Target, the nascent polypeptide-associated complex protein from Euryarchaeota: MAKKPAGMRGINPKAMNQMMKQMGIDSSEIENVEQVIIRTADTEIIFDDASVTKVAAPGMLTYQVVGNPREVPRETPIPEEDIALVAEQTGKSQDEARAALKETGGDLAEAIMKLSE

Starting design, a 71-residue minibinder: SREDVRIYLQSFSYDDDDDDDDYARAYFLYEVVKDDGSSYYIANFILVRKGYTEEEVLAISLLLTLPKALQ

Predicted structure:
């Protein structure tokens, strides 16, 4: 009565890592990742529940991210200096100045004109 | 069962200078569609030293991705 070979009962993760190291590939999981963010000028791609694996080999480094991303538009921060300038030039509140700058995509002249009309 | 793997985003930039610090950056985003119609995603962010071709980087990305996607 033949038993399953020991290697066929399940692959030992430690043995697999050792074989990958012998081939020059070092793989490890980054534990307790809360979030992965790919931030571009216009958007963010956000993984809230990602699994992240670091894979290193000679001359190569990889981060592999597994999950379900969401893509959101990125808001450009509005400098406080600009908000203060618009508010001062128009006599409006900082909240009104911030809103006008948001509507004009950060264009100071246009924001001042909108609030002065 | 069938699982489809698609490349949604691929970027490869390679610096042709002969400096020792030259690196290519690549990223790949794959959608894995399960039999029930739901999806999950695998993103590979790859930094390689000078000497890897685009074809080799793609092959590495696929080798890292397909075993997870076909499990």
């Amino acid at each position: 009565m033949a038993k399953k070979p020991a290697g066929m009962r399940g692959i030992n993760p430690k043995a697999m890592n050792q074989m990958m190291k012998q081939m020059g590939i070092d793989s490890s999981e980054i534990e307790n990742v809360e979030q992965v963010i790919i931030r571009t000028a216009d958007t963010e791609i956000i993984f809230d529940d990602a699994s992240v694996t670091k894979v290193a080999a000679p001359g190569m480094l990889t981060y592999q991210v597994v999950g379900n991303p969401r893509e959101v538009p990125r808001e450009t921060p509005i400098p406080e200096e600009d908000i203060a300038l618009v508010a001062e030039q128009t006599g409006k509140s900082q909240d009104e100045a911030r809103a006008a700058l948001k509507e004009t995509g950060g264009d100071l002249a246009e924001a001042i004109m909108k609030l002065s009309e | 069962s069938r699982e489809d793997v698609r490349i949604y985003l691929q970027s490869f930039s390679y610096d042709d200078d002969d400096d020792d610090d030259d690196y290519a950056r690549a990223y790949f985003l794959y959608e894995v569609v399960k039999d029930d119609g739901s999806s999950y995603y695998i993103a590979n962010f790859i930094l390689v030293r000078k000497g890897y071709t685009e074809e080799e980087v793609l092959a590495i990305s696929l080798l890292l991705t397909l075993p997870k996607a076909l499990q």

The site is the target's strand running from about G59 to G67. The binder's third strand, spanning Y40 to R49, pairs with it through backbone hydrogen bonds, while the binder's helix lies against the target's T53, V55, M60, T62 and Q64. Every structure and outcome here is computed, and none comes from measurement. Mutations are always in the binder, and each mutant is built on and compared with the template, the best design so far.

## Mutant 1: I42Y and K68Q

Does the I42Y/K68Q mutant gain or lose affinity? It is predicted to lose a great deal. In the template, I42 rests against the target's Q64 and V66, and K68 hydrogen-bonds to the target's T53 and also touches Q64. The mutant cannot be placed reliably, so its contacts are unknown. Tyrosine may be too bulky, or glutamine too short to reach T53.

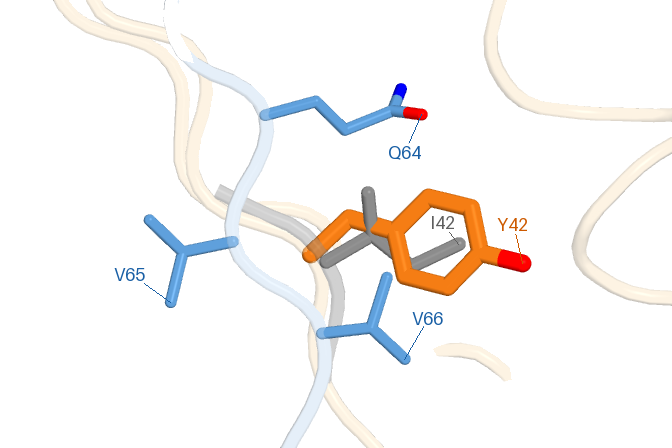
I42Y overlaid on the template's pose near target Q64, V65 and V66, with the old side chain gray, the new one orange and target residues blue. Here and below, any dashes link polar atoms that lie close in one sampled model; the discussion ignores those that don't recur across predictions.

## Mutant 2: F45M and I46L

Do F45M and I46L loosen the binder's hold? Yes, the predicted hold is reduced. F45 lies against the target's I38, Y63 and V65, whereas methionine keeps only the backbone hydrogen bond to Y63. L46 meets the target's T62 as isoleucine does. Lost hydrophobic packing at 45 is the likelier cause, though neither mutation is tested alone.

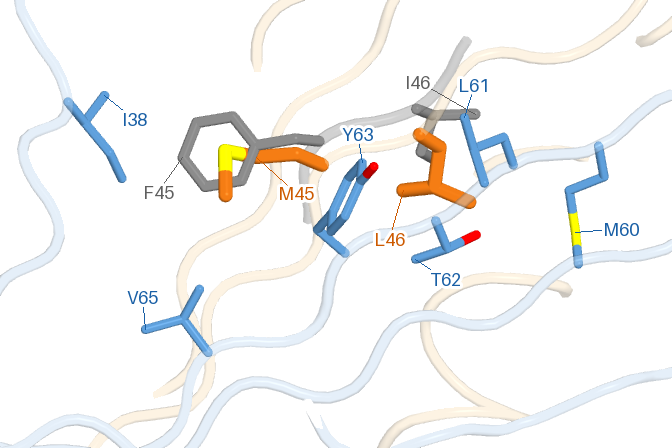
F45M and I46L with target I38, T62, Y63 and V65.

## Mutant 3: D4R and F45L

How do D4R and F45L look for binding? Promising: modelled binding improves, and this becomes the template. L45 gives up side-chain contact with the target's Y63 and V65 but keeps the backbone bond and, unlike methionine, still reaches the target's I38. Position 4, on the first strand, has no lasting target contact either way. The contacts suggest that leucine suffices, but do not explain the gain.

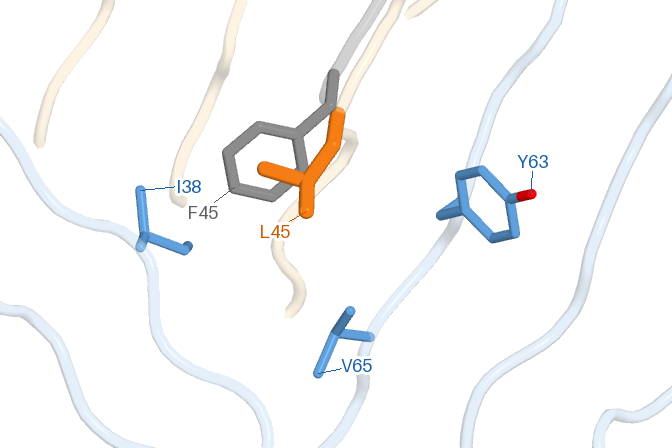
F45L with target I38, Y63 and V65.

## Mutant 4: R2N and V48A

Should R2N with V48A be avoided? No, the pair boosts predicted binding, and both are carried forward. Loop position 2 stays out of the interface. A48 touches the target's M60 just as valine does, and the binder's N44 now also meets the target's T62. A smaller side chain may let the strands settle together, although R2N could contribute.

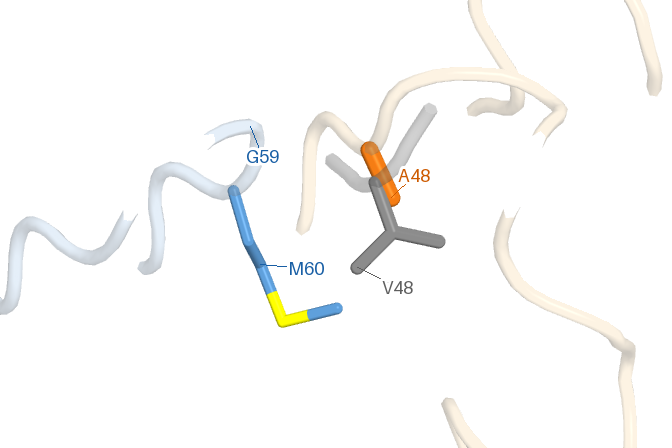
V48A with target G59 and M60.

## Mutant 5: A43R and L47A

If we swap in A43R and L47A, does the binder hold on any differently? Yes, its computed hold falls sharply, and no dependable pose emerges. In the template, A43 sits against the target's F47 and makes a backbone bond to the target's V65, while L47 makes one to the target's L61. Arginine plausibly overfills a hydrophobic spot suited to a methyl group, though alanine at 47 might also weaken the strand.

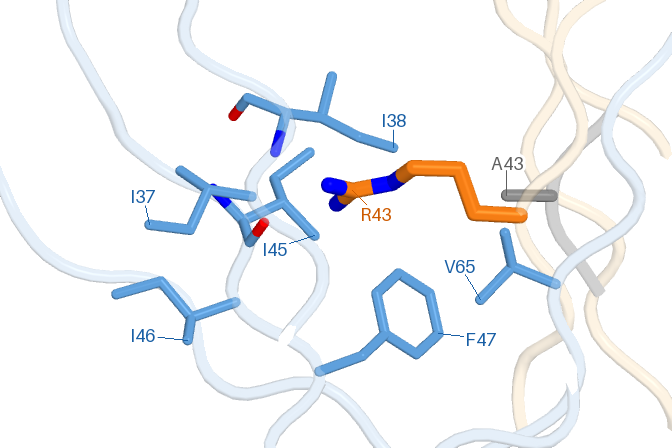
A43R overlaid on the template's pose near target I38, I45, F47 and V65.

## Mutant 6: A48L and R49N

Is the A48L/R49N mutant predicted to bind more strongly? No, it appears to bind more weakly. L48 still touches the target's M60, and N49 keeps both the packing and the backbone bond with the target's G59. Elsewhere, however, the binder's Y52 loses its packing against G59 and M60, and its N44 leaves the target's T62. Leucine may act as a wedge, consistent with the gain on shrinking valine to alanine, but R49N is not cleared.

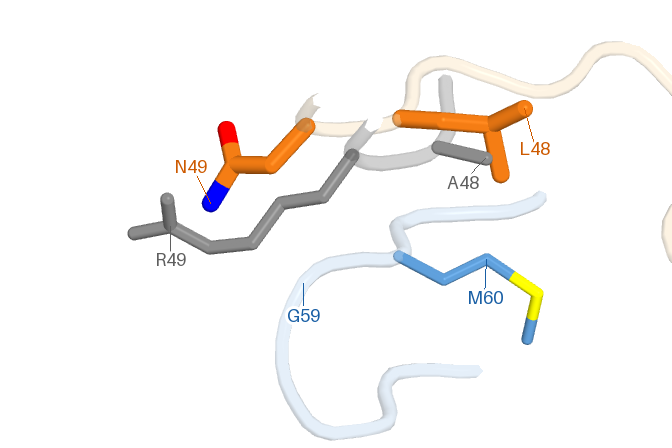
A48L and R49N with target G59 and M60.

## Mutant 7: L29Y and Y52N

Do L29Y and Y52N raise or lower affinity? They lower predicted affinity drastically, leaving the pose uncertain. In the template, L29 on the second strand touches the target's I45. Y52, in a loop, covers the target's G59 and M60 and hydrogen-bonds to the backbone of the target's P58. Asparagine probably lacks the reach and surface for that job, while tyrosine at 29 may be too large.

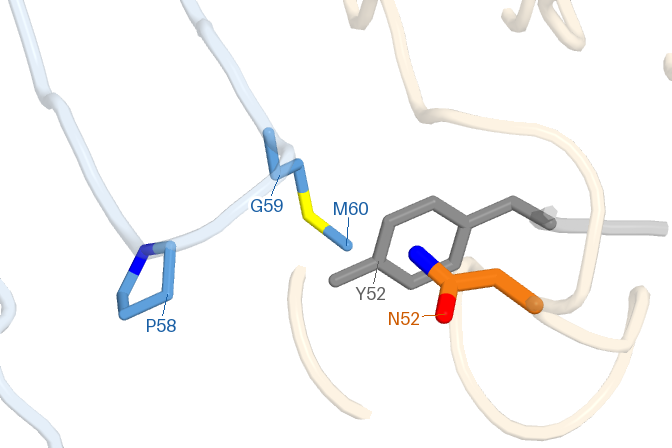
Y52N with target P58, G59 and M60.

## Mutant 8: Y41T and Q71R

Do Y41T and Q71R reduce how well the binder holds on? No, the modelled hold is essentially unaffected, and the template stays. T41 retains tyrosine's backbone bond to the target's G67 and its contact with the target's P69, and adds one with the target's F47. The last residue, 71, makes no consistent contact in either form. The aromatic ring at 41 seems dispensable.

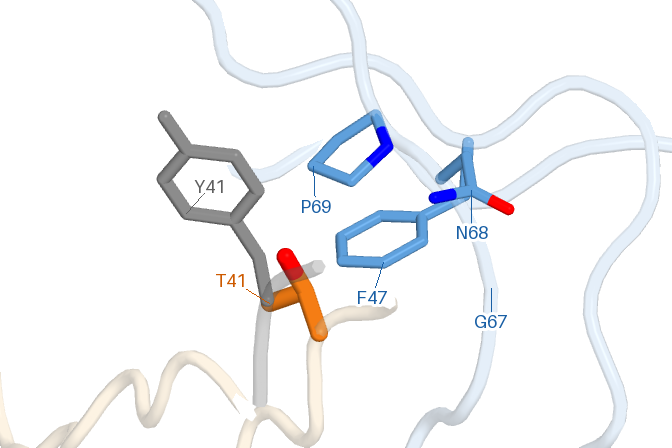
Y41T with target F47, G67 and P69.

## Mutant 9: S39A and Y52N

What is the outlook for S39A with Y52N? Very poor: predicted binding deteriorates greatly, and the binder has no trustworthy placement. S39 only grazes the target's N68, so it has little contact to lose. Y52N has now failed with two different partners, which points to the loss of tyrosine's grip on the target's P58, G59 and M60, without strictly isolating it.

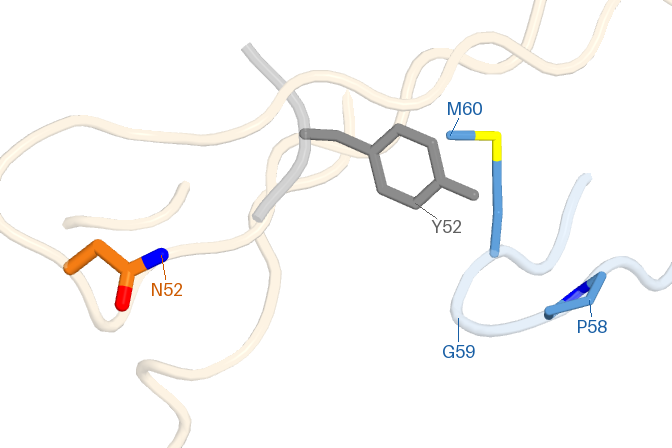
Y52N overlaid on the template's pose near target P58, G59 and M60.

## Mutant 10: P67H

Is P67H one to avoid? No, it boosts computed binding and joins the template. The proline, in the binder's helix, has no regular target contact. Histidine lies against M16 and M20 on a target helix and hydrogen-bonds to the target's N17, while the binder's L63 also meets M16. This lone mutation earns the credit, probably because a ring with polar nitrogens suits both the methionines and the asparagine. Removing proline may also steady the binder's helix.

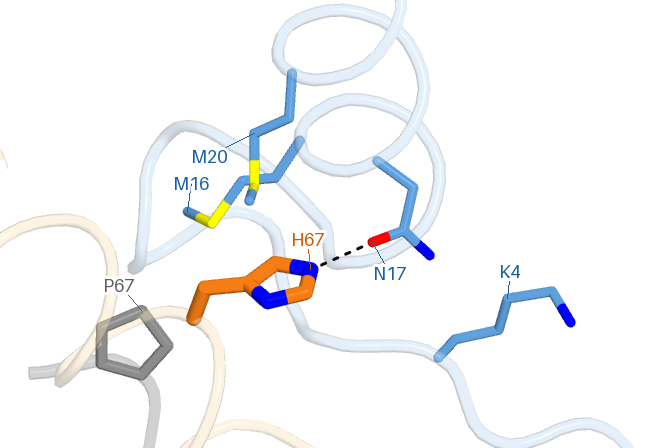
P67H with target M16, N17 and M20.

## Mutant 11: E3F and Y41V

Does swapping in E3F and Y41V change the binder's hold? Yes, it is predicted to hold on better, and both enter the template. V41 keeps the backbone bond to the target's G67 and nestles against the target's F47 and P69. The binder's L29 registers contact with the target's I45 again, while position 3 stays clear of the target. Threonine makes the same contacts at 41 without a gain, so valine's greater hydrophobicity may matter, or E3F may help indirectly.

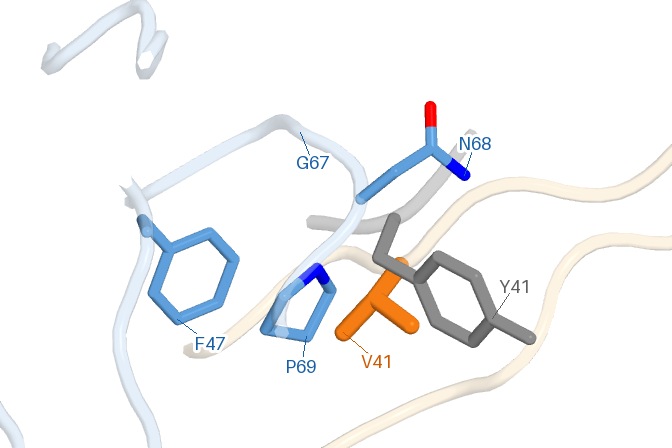
Y41V with target F47, G67 and P69.

## Mutant 12: I42V and L45E

Is the I42V/L45E mutant expected to bind more strongly? No, it appears weaker. V42 preserves the contacts with the target's Q64 and V66. E45 keeps the backbone bond to the target's Y63 but loses the target's I38, and a new contact between the binder's L66 and the target's M16 does not compensate. A carboxylate is a poor match for this hydrophobic patch, and the loss of I38 echoes F45M, making L45E the main suspect.

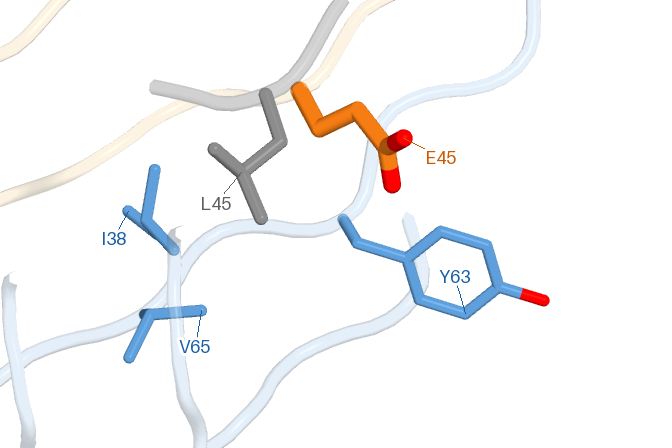
L45E with target I38, Y63 and V65.

## Mutant 13: I46H and T65E

Does the I46H/T65E mutant gain or lose affinity? Predicted affinity drops steeply, and the pose is unresolved. The template's I46 lies against the target's M60 and T62, whereas T65, in the helix, just brushes the target's Q64. A polar ring may fit badly where an aliphatic chain packs, though the new charge at 65 could share the blame.

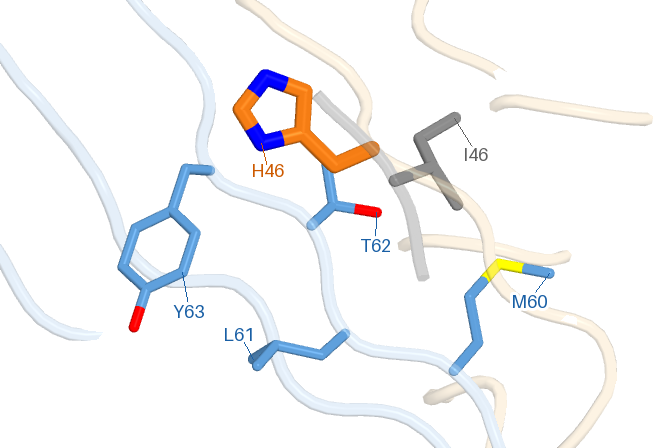
I46H overlaid on the template's pose near target M60 and T62.

## Mutant 14: V41P and L45I

Do V41P and L45I weaken the binder's hold? Yes, the modelled hold is greatly reduced. I45 keeps leucine's contact with the target's I38 and its backbone bond to the target's Y63. P41 touches the target's G67 and P69 but loses the backbone bond to G67 and the contact with the target's F47. Proline has no amide hydrogen to donate and distorts strands, so it is the probable culprit.

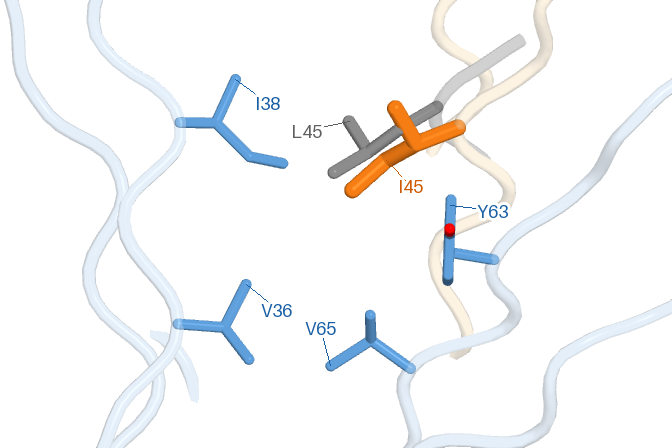
L45I with target V36, I38, Y63 and V65.

## Mutant 15: L47F

How does L47F look for binding? Unremarkable, with predicted binding about the same, so the template keeps leucine. The backbone bond to the target's L61 persists, the new ring meets the target's Y63, and the binder's Y27 touches the target's T40. These added contacts bring no evident benefit.

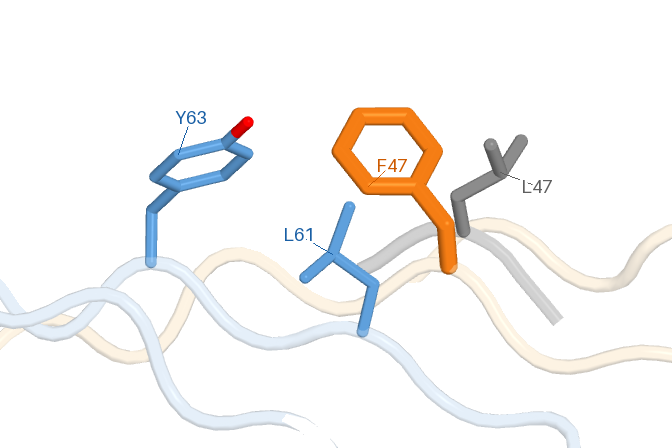
L47F with target L61 and Y63.

## Mutant 16: L47E

Should L47E be avoided? Not necessarily; it is computed to be neutral, and the template is unchanged. Like leucine, glutamate contributes only the backbone bond to the target's L61. Since aliphatic, aromatic and charged side chains all fare alike here, A43R looks the likelier cause of mutant 5's loss.

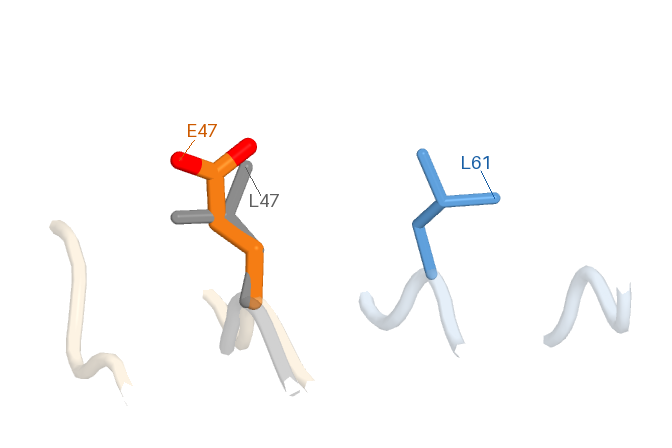
L47E with target L61.

## The final design

The best design is mutant 11, which carries R2N, E3F, D4R, Y41V, F45L, V48A and P67H. It has a confidently modelled interface and is predicted to bind far better than the start.

Final sequence: SNFRVRIYLQSFSYDDDDDDDDYARAYFLYEVVKDDGSSYVIANLILARKGYTEEEVLAISLLLTLHKALQ

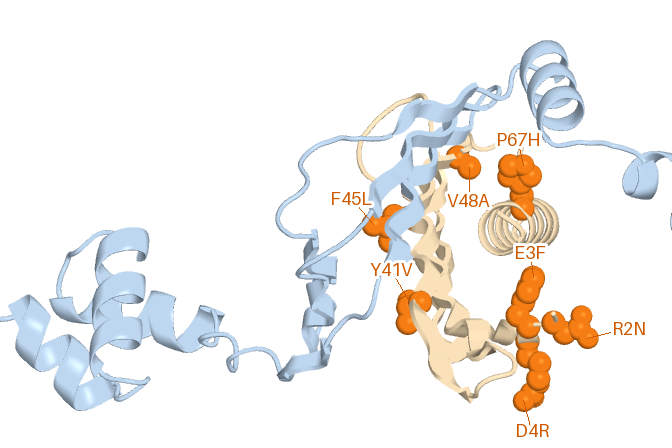
The final complex, with the target pale blue, the binder pale orange and side chains that differ from the start as orange spheres.

## What this target wants

The predictions favor an unbroken binder strand whose positions 41, 43, 45, 47 and 49 pair through the backbone with the target's G67, V65, Y63, L61 and G59. Along it, they favor modest hydrophobic side chains: valine at 41 and alanine at 43 against the target's F47, leucine at 45 against its I38, and isoleucine at 42 and 46 against its Q64/V66 and M60/T62. Alanine is preferred at 48, beside the target's M60, while 47 is tolerant.

Beyond the strand, they favor tyrosine at 52 over the target's P58 to M60, and histidine at 67 against its M16 and M20, although the hydrogen bond to N17 is absent from the final model. The binder's K68 is worth keeping for its bond to the target's T53, as are its untested I60 and L64 for their packing.

The predictions argue against proline at 41, bulk at 42, 43 or 48, residues at 45 that lose the target's I38, histidine at 46 and asparagine at 52. All these warnings come from paired mutations, so they are inferences; among the gains, only P67H is isolated.